The site on this target, a DUF5666 domain-containing protein from an Acidobacteriota bacterium, mixes two kinds of chemistry. Tryptophan and proline rings offer nonpolar surface, while nearby serines, histidines and backbone groups need hydrogen-bond partners. A binder has to cover the first without stranding the second.

Target sequence: MRRWFTVTLVAVVLGSAINGFAHHSTSYYSKEEKDFVKLTGKVVRWEFRSPHSQLYLEAEDKDGKLVTWRFESTPSAWLLREGVKKDSLAAGDIVTVEGFPIPGQPFAWLGMVTKADGTILRPQRSSATPDWWRP

Starting binder, a 73-residue minibinder: SLYLTDARSSLRSLRREVEAAERGEPDLPEIYYILGVAFILIQFAVADGAAPSETVPLFRTHRELARRARRLQ

This is the structural model for those sequences.
């Protein structure tokens, strides 16, 4: 029986096709510089998981109204490879977050996080990360 | 391993998205994203030494959800 060789070959071929699938979920976010956001606020929740990790940040808008932003990021296994862990953020942390939003909505792709102590958390760049953004 | 945990989490999210789409609330870009992520994670688990008893059911679930997703197009 040669089933093991067949399984190995299929795994290699399928692994190489993944980039096409990964790009579809990021089509919602604007890459335009005019839409870029940089917000300081309080972490409401840090979801370190797959298929998306997510950061919920409470920040004031220009009128002083509290808005909860959602910053989407890559799967947790991807974040861990960049040194971003489950305990890197916690509810109550005051942080500054840079992201690439859906225009006019409090939903963005996560660019990076700067913690109060100056620690920088920078997920791997994705297809939602604009070329002009060089932090 | 984190790969098996993440694969299971991704497949649960995929099931929710496929079911929502079958009820008329499709997010096809998200469905195809999760299909890719889940497949990679199961493959990484295999490469990391996970037993077929842990990975075969995950591939089976993935294939079922992929088939249902194709019917939504």
């Amino acid at each position: 029986m040669r089933r093991w060789f067949t399984v190995t070959l299929v795994a290699v071929v399928l692994g190489s096709a993944i980039n096409g699938f990964a790009h579809h979920s990021t089509s919602y976010y604007s890459k335009e510089e005019k839409d870029f956001v940089k917000l300081t606020g309080k972490v409401v929740r840090w979801e370190f998981r797959s298929p998306h990790s997510q950061l919920y940040l409470e920040a004031e808008d220009k009128d002083g109204k509290l808005v909860t932003w959602r910053f989407e990021s890559t799967p947790s296994a991807w974040l861990l490879r960049e040194g971003v862990k489950k305990d890197s953020l916690a509810a109550g942390d005051i942080v500054t977050v840079e992201g690439f939003p859906i225009p006019g909505q409090p939903f963005a792709w996560l660019g990076m996080v700067t913690k109060a102590d100056g620690t920088i958390l920078r997920p791997q760049r994705s297809s939602a990360t604009p070329d002009w953004w060089r932090p | 391993s984190l790969y098996l945990t993440d694969a299971r989490s991704s497949l649960r999210s995929l099931r929710r998205e496929v079911e929502a789409a079958e009820r008329g609330e499709p997010d096809l870009p998200e469905i195809y994203y999760i299909l890719g992520v889940a497949f990679i994670l199961i493959q990484f688990a295999v490469a990391d030494g996970a037993a077929p008893s842990e990975t075969v059911p995950l591939f089976r679930t993935h294939r079922e959800l992929a088939r249902r997703a194709r019917r939504l197009q």

All structures and binding outcomes here are computational estimates, and none has been measured.

At the start, the binder's first helix lies against target Ser50, Pro51, Ser76, Ala77 and Leu80. Its second helix runs from target His24 and His52 past Pro51 and Pro75 to Trp78.

## Round 1: positions 39 and 40

Against the target, the Phe39Met + Ile40Arg form is predicted to perform better than the starting design. Binder position 39 has no steady contact either way, and Arg40 gives up the isoleucine's packing on target Ile18 and Trp78. The contacts do not explain the gain. Both changes carry forward in the running best.

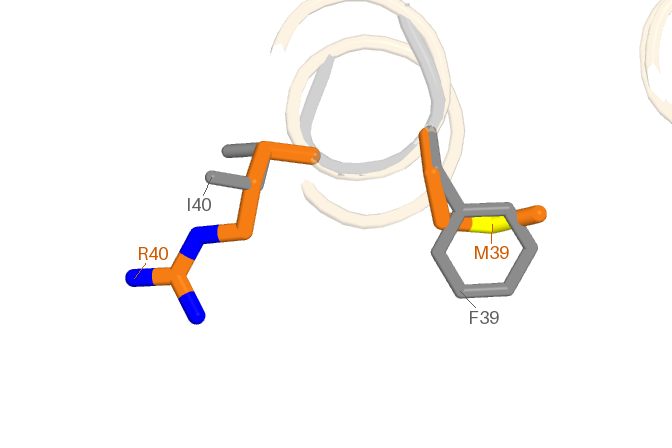
Ile40Arg and Phe39Met, with old side chains gray and new ones orange; target residues, blue in close-ups, are too distant to appear here. Each close-up shows one of several predicted models, with close polar atoms joined by dashes; the text follows the consensus of the predictions, so the two can differ.

## Round 2: position 30

Adding Glu30Leu to the binder is expected to make binding much weaker. Glu30, on the second helix, hydrogen-bonds to target His52, which leucine's side chain cannot do. The variant finds no reliable pose, suggesting that this polar link helps locate the helix.

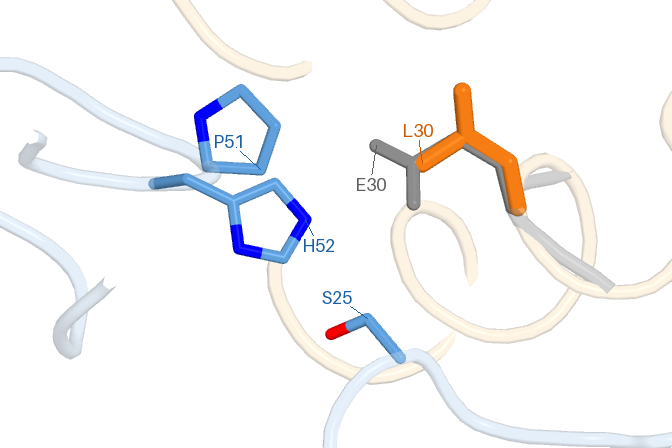
Glu30Leu beside target Ser25, Pro51 and His52.

## Round 3: position 41

The Leu41Ile variant is predicted to bind less avidly than the running best. Isoleucine still packs on target Trp78 and adds Ala77, but the binder moves, parting Leu2 from target Ala77 and Ser10 from target Ser50. Branching nearer the backbone may fit poorly enough to unsettle the first helix.

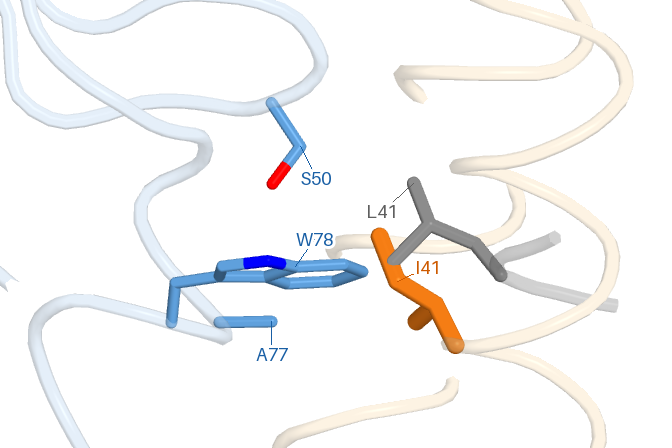
Leu41Ile with target Ser50, Ala77 and Trp78.

## Round 4: positions 40, 44 and 62

The Arg40Lys + Phe44Leu + His62Tyr mutant looks like an improvement in the model. Lys40 lies against target Trp78, where the arginine had no steady contact, and Leu44 keeps the phenylalanine's contact with that ring. Position 62, on the third helix, has no steady contact. The added packing may help, though no change is tested alone. All three are kept.

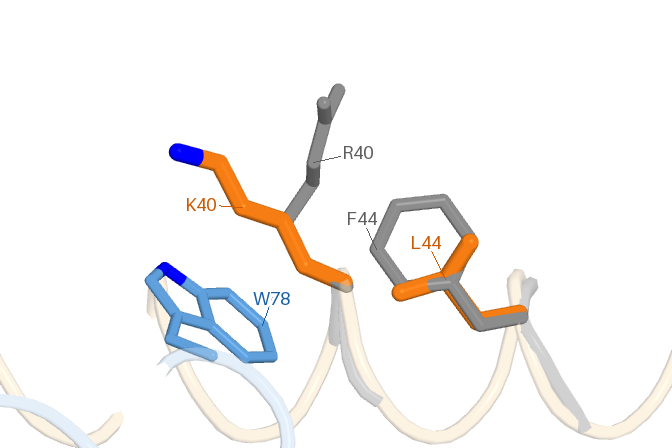
Phe44Leu and Arg40Lys beside target Trp78.

## Round 5: positions 6, 25, 29 and 30

With Asp6Ser + Glu25Arg + Pro29Gln + Glu30Arg, this binder is expected to grip the target far worse. No dependable pose emerges. Asp6 had hydrogen-bonded to target Ser76 and the Ala77 backbone, and Glu30 to target His52. Shortening one acid and reversing the other's charge are likelier causes than changing binder Glu25 and Pro29, which had little or no contact.

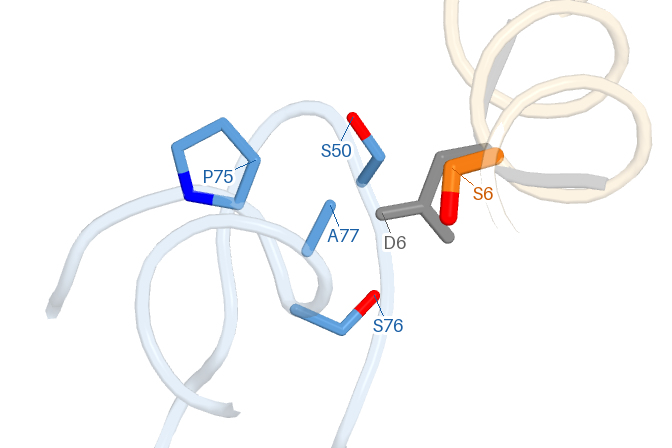
Asp6Ser among target Ser50, Pro75, Ser76 and Ala77.

## Round 6: positions 30, 34 and 41

For Glu30Arg + Ile34Val + Leu41Glu, the computed call is binding greatly weakened relative to the running best. The pose is again uncertain. The changes replace the acid facing target His52, shrink the side chain on target Pro51 and put a charge where leucine covered target Trp78. Any of these could contribute.

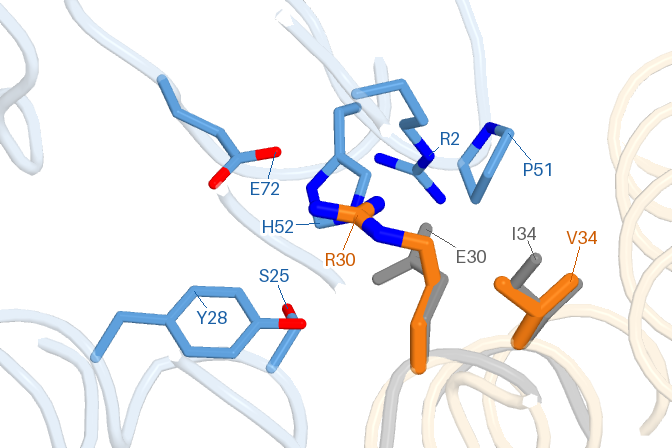
Glu30Arg and Ile34Val near target Ser25, Tyr28, Pro51 and His52.

## Round 7: positions 9, 25 and 40

The Ser9Glu + Glu25Leu + Lys40Asp form is predicted to perform far worse than the running best. Glu9 keeps the serine's bond to the target Ser50 backbone, binder Asp6 gains contacts, and binder position 25 stays off the interface. Asp40 only grazes target Trp78, lacking lysine's long hydrocarbon stem. That loss hardly explains so large a drop, since round 1 fares well without the contact.

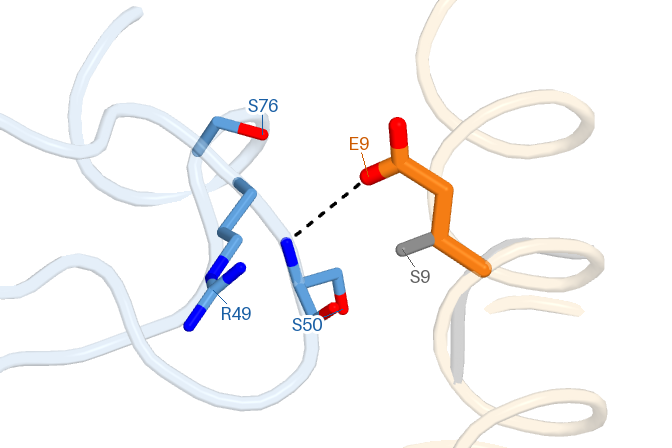
Ser9Glu with target Arg49, Ser50 and Ser76.

## Round 8: positions 2, 29, 41 and 44

Adding Leu2Tyr + Pro29Phe + Leu41Gln + Leu44His is expected to weaken binding greatly. The model cannot place this variant with confidence. Leu2 had packed on target Ala77 and Leu80, and Leu41 and Leu44 on target Trp78. All three become more polar while Pro29 gives way to a bulky ring, so the cause cannot be singled out.

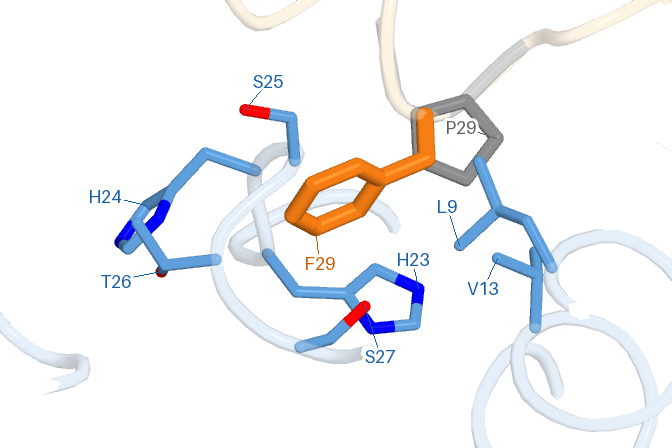
Pro29Phe near target His23, His24, Ser25 and Thr26.

## Round 9: position 44

The Leu44Asp variant is predicted to bind more avidly than the running best. Where leucine simply packed on target Trp78, aspartate hydrogen-bonds to it and forms a salt bridge with target Arg81. The binder resettles, and its Asp6 gains contacts with target Ser50, Ser76 and Ala77. An acid seems to suit this spot, where a tryptophan NH and a positive charge lie together. Asp44 carries forward.

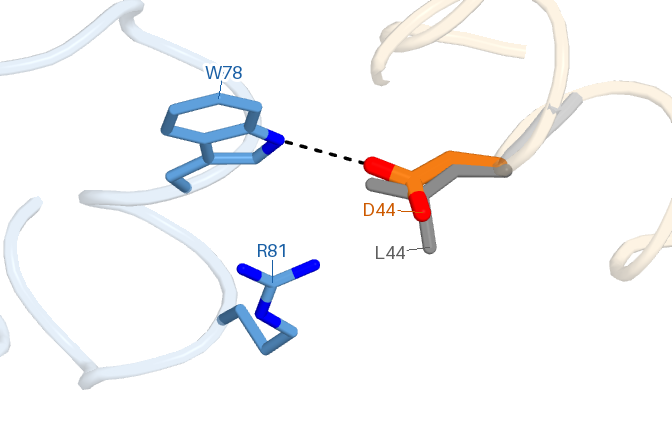
Leu44Asp with target Trp78 and Arg81.

## Round 10: positions 13, 32, 41 and 44

The Ser13Asp + Tyr32Met + Leu41Val + Asp44Ser mutant looks like a large step backward in the prediction. Asp13 gains a salt bridge to target Arg49, but Met32 leaves target Phe21, Val41 leaves Pro75 and Trp78, and Ser44 reaches neither Trp78 nor Arg81. The pose moves, and binder Asp6 loses its recent gains. The new ion pair apparently cannot offset these losses.

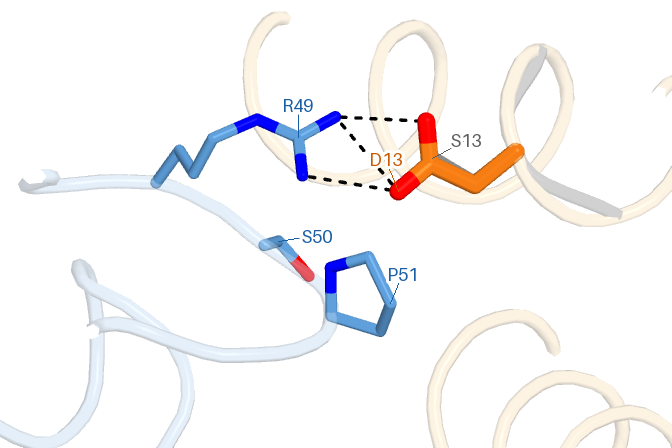
Ser13Asp beside target Arg49, Ser50 and Pro51.

## Round 11: positions 32, 35 and 37

With Tyr32Ile + Leu35His + Val37Phe, the modelled grip is far worse. Position 32 trades target Phe21 for His24, and position 35 loses target Ile18. Phe37 adds target His52 to the valine's contacts with Pro51, Pro75 and Trp78, but the binder shifts and its Tyr33 comes off target Pro51. The larger ring may crowd a space that valine already fills.

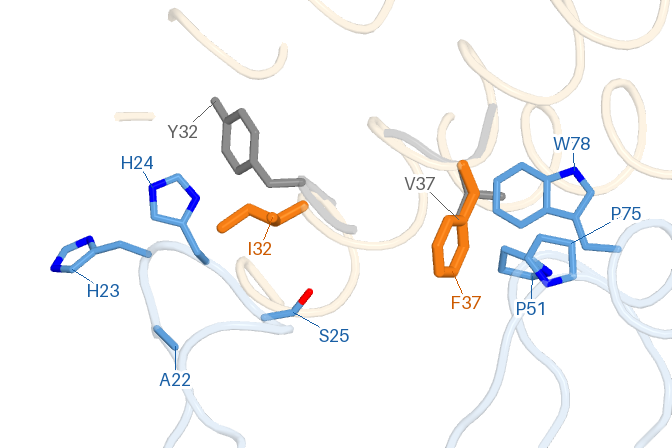
Val37Phe and Tyr32Ile near target His24, Pro51, Pro75 and Trp78.

## Round 12: positions 9 and 33

For Ser9Asn + Tyr33Leu, predicted binding is weakened relative to the running best. In a shifted pose, Asn9 loses the serine's bond to the target Ser50 backbone. Leu33 still touches target Ser25 and His52, but lacks the tyrosine's packing on Pro51 and its bond to that residue's backbone. Either loss on this target loop could matter.

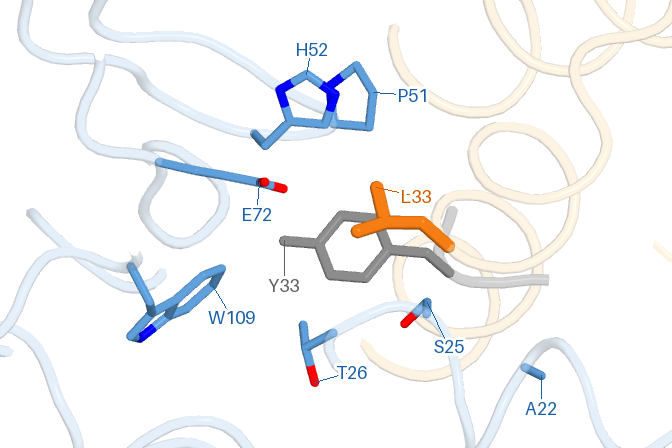
Tyr33Leu among target Ser25, Pro51, His52 and Trp109.

## Round 13: position 6

The Asp6Glu form is computed to perform far worse than the running best. Glutamate keeps the charge and still hydrogen-bonds to target Ser50, Ser76 and Ala77. However, the binder moves, and both the backbone bond from position 6 and the bond from Ser10 to target Ser50 disappear. The extra methylene probably pushes the first helix out of place.

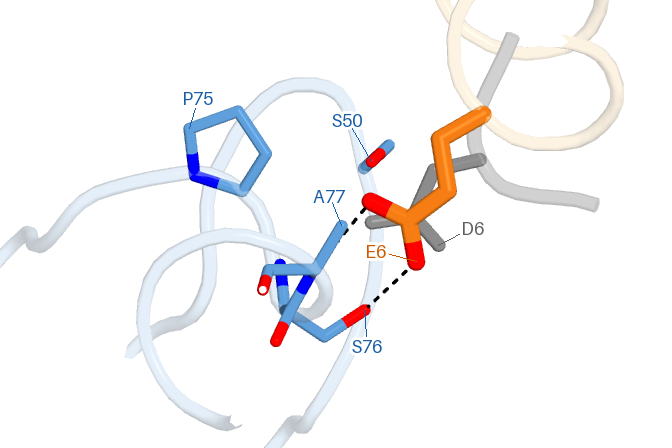
Asp6Glu with target Ser50, Pro75, Ser76 and Ala77.

## Round 14: position 30

Adding Glu30His is expected to make binding weaker. Histidine only brushes target His52, the glutamate's hydrogen bond is gone, and the pose changes. The predicted penalty is milder than with leucine, so a polar residue may be easier to tolerate here without replacing the acid's role.

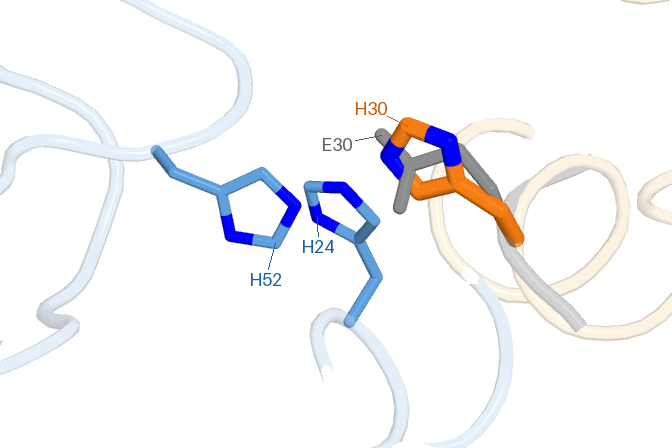
Glu30His near target His24 and His52.

## Round 15: position 6

The Asp6His variant is predicted to bind far less avidly than the running best. It has no credible pose. A bulkier, mostly neutral ring probably cannot reproduce aspartate's bonds to target Ser76 and the adjoining backbone. Together with Asp6Glu, this suggests a pocket selective for a short acid.

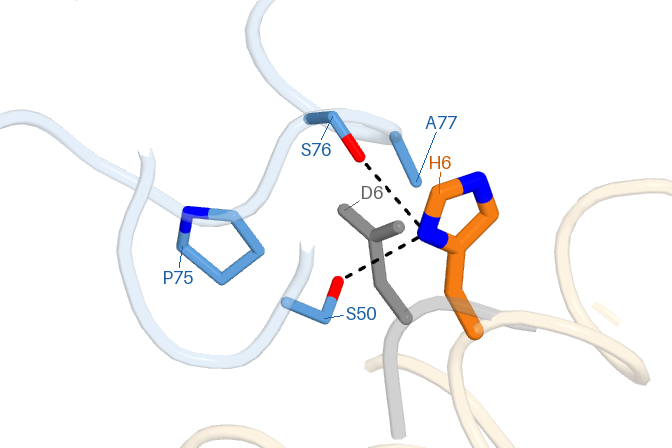
Asp6His among target Ser50, Pro75, Ser76 and Ala77.

## Round 16: positions 32, 33 and 41

The Tyr32Gln + Tyr33Leu + Leu41Gly mutant looks like a major setback in the model. Its placement is unresolved. The changes remove the rings that met target Phe21 and Pro51, along with the side chain covering target Pro75 and Trp78. Glycine may also loosen the second helix.

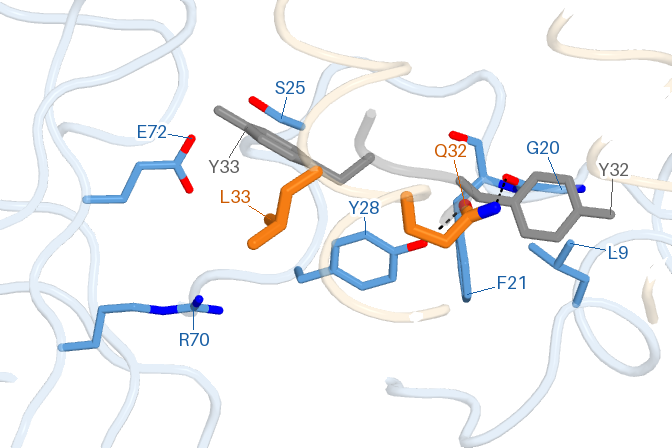
Tyr33Leu and Tyr32Gln near target Phe21, Ser25 and Tyr28.

## Round 17: positions 32, 36, 40 and 56

With Tyr32Phe + Gly36Glu + Lys40Arg + Val56Ile, this binder is predicted to grip the target better. Glu36 packs on and hydrogen-bonds to target His24, where glycine made no steady contact. Phe32 leaves target Phe21 and just skims His24, Arg40 keeps the packing on target Trp78, and Ile56 stays off the interface. In the adjusted pose, binder Pro29 and Glu30 both bond to target Ser25. These new links plausibly help, but the credit belongs to the set, and all four changes are kept.

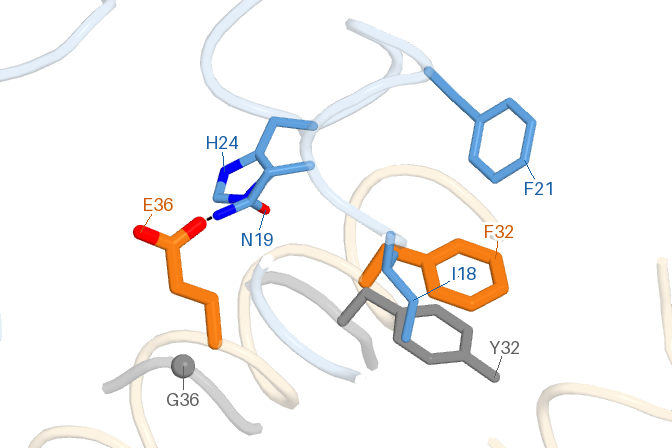
Tyr32Phe and Gly36Glu near target Ile18, Asn19, Phe21 and His24.

## Round 18: position 41

For Leu41Phe, the computed call is binding sharply weakened relative to the running best. No trustworthy pose is found. Leucine fits against target Pro75 and Trp78, where a rigid ring may be too large. As with isoleucine, being hydrophobic does not seem sufficient.

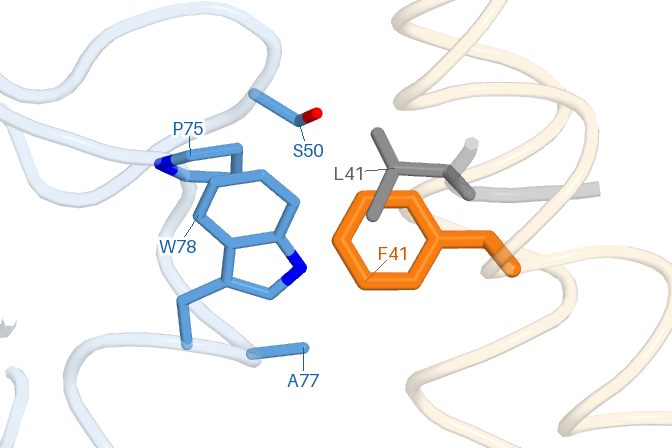
Leu41Phe with target Ser50, Pro75, Ala77 and Trp78.

## What the predictions favor

The best design overall comes from round 17. It has a confidently modelled interface and is predicted to bind far better than the start, from which it differs by Tyr32Phe + Gly36Glu + Phe39Met + Ile40Arg + Phe44Asp + Val56Ile + His62Tyr.

Final binder: SLYLTDARSSLRSLRREVEAAERGEPDLPEIFYILEVAMRLIQDAVADGAAPSETIPLFRTYRELARRARRLQ

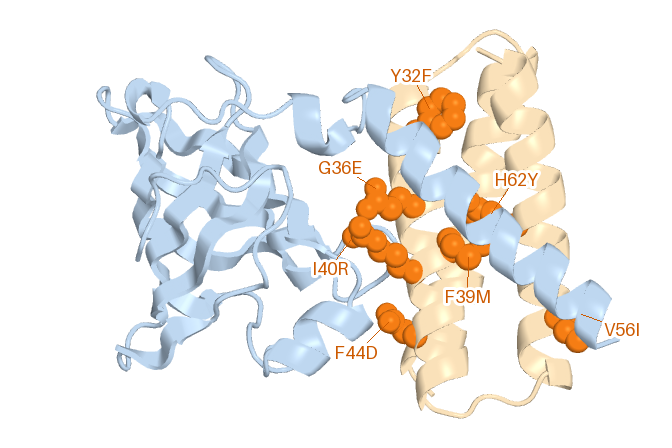
The final complex, with the target pale blue, the binder pale orange and side chains that differ from the start as orange spheres.

The predictions favor well-placed acids around a closely fitted nonpolar center. Single changes give the firmest support to four binder residues: Asp6 against target Ser50, Ser76 and Ala77; Glu30 at target His52; Asp44 at target Trp78 and Arg81; and Leu41 on target Pro75 and Trp78.

Evidence from combined changes is less direct. It favors Tyr33 and Ile34 on target Pro51, a compact Val37 by target Pro75 and Trp78, a long lysine or arginine at binder position 40, and Glu36 facing target His24. The final model also has binder Leu2 covering target Ala77 and Leu80, and binder Ser9 and Ser10 bonding to target Ser50.

The predictions argue against lengthening or replacing the binder's Asp6, removing the acid at 30 or 44, and reshaping Leu41. Added contacts are a poor guide when they come with a displaced helix or lost hydrogen bonds to the target's Ser50–His52 loop.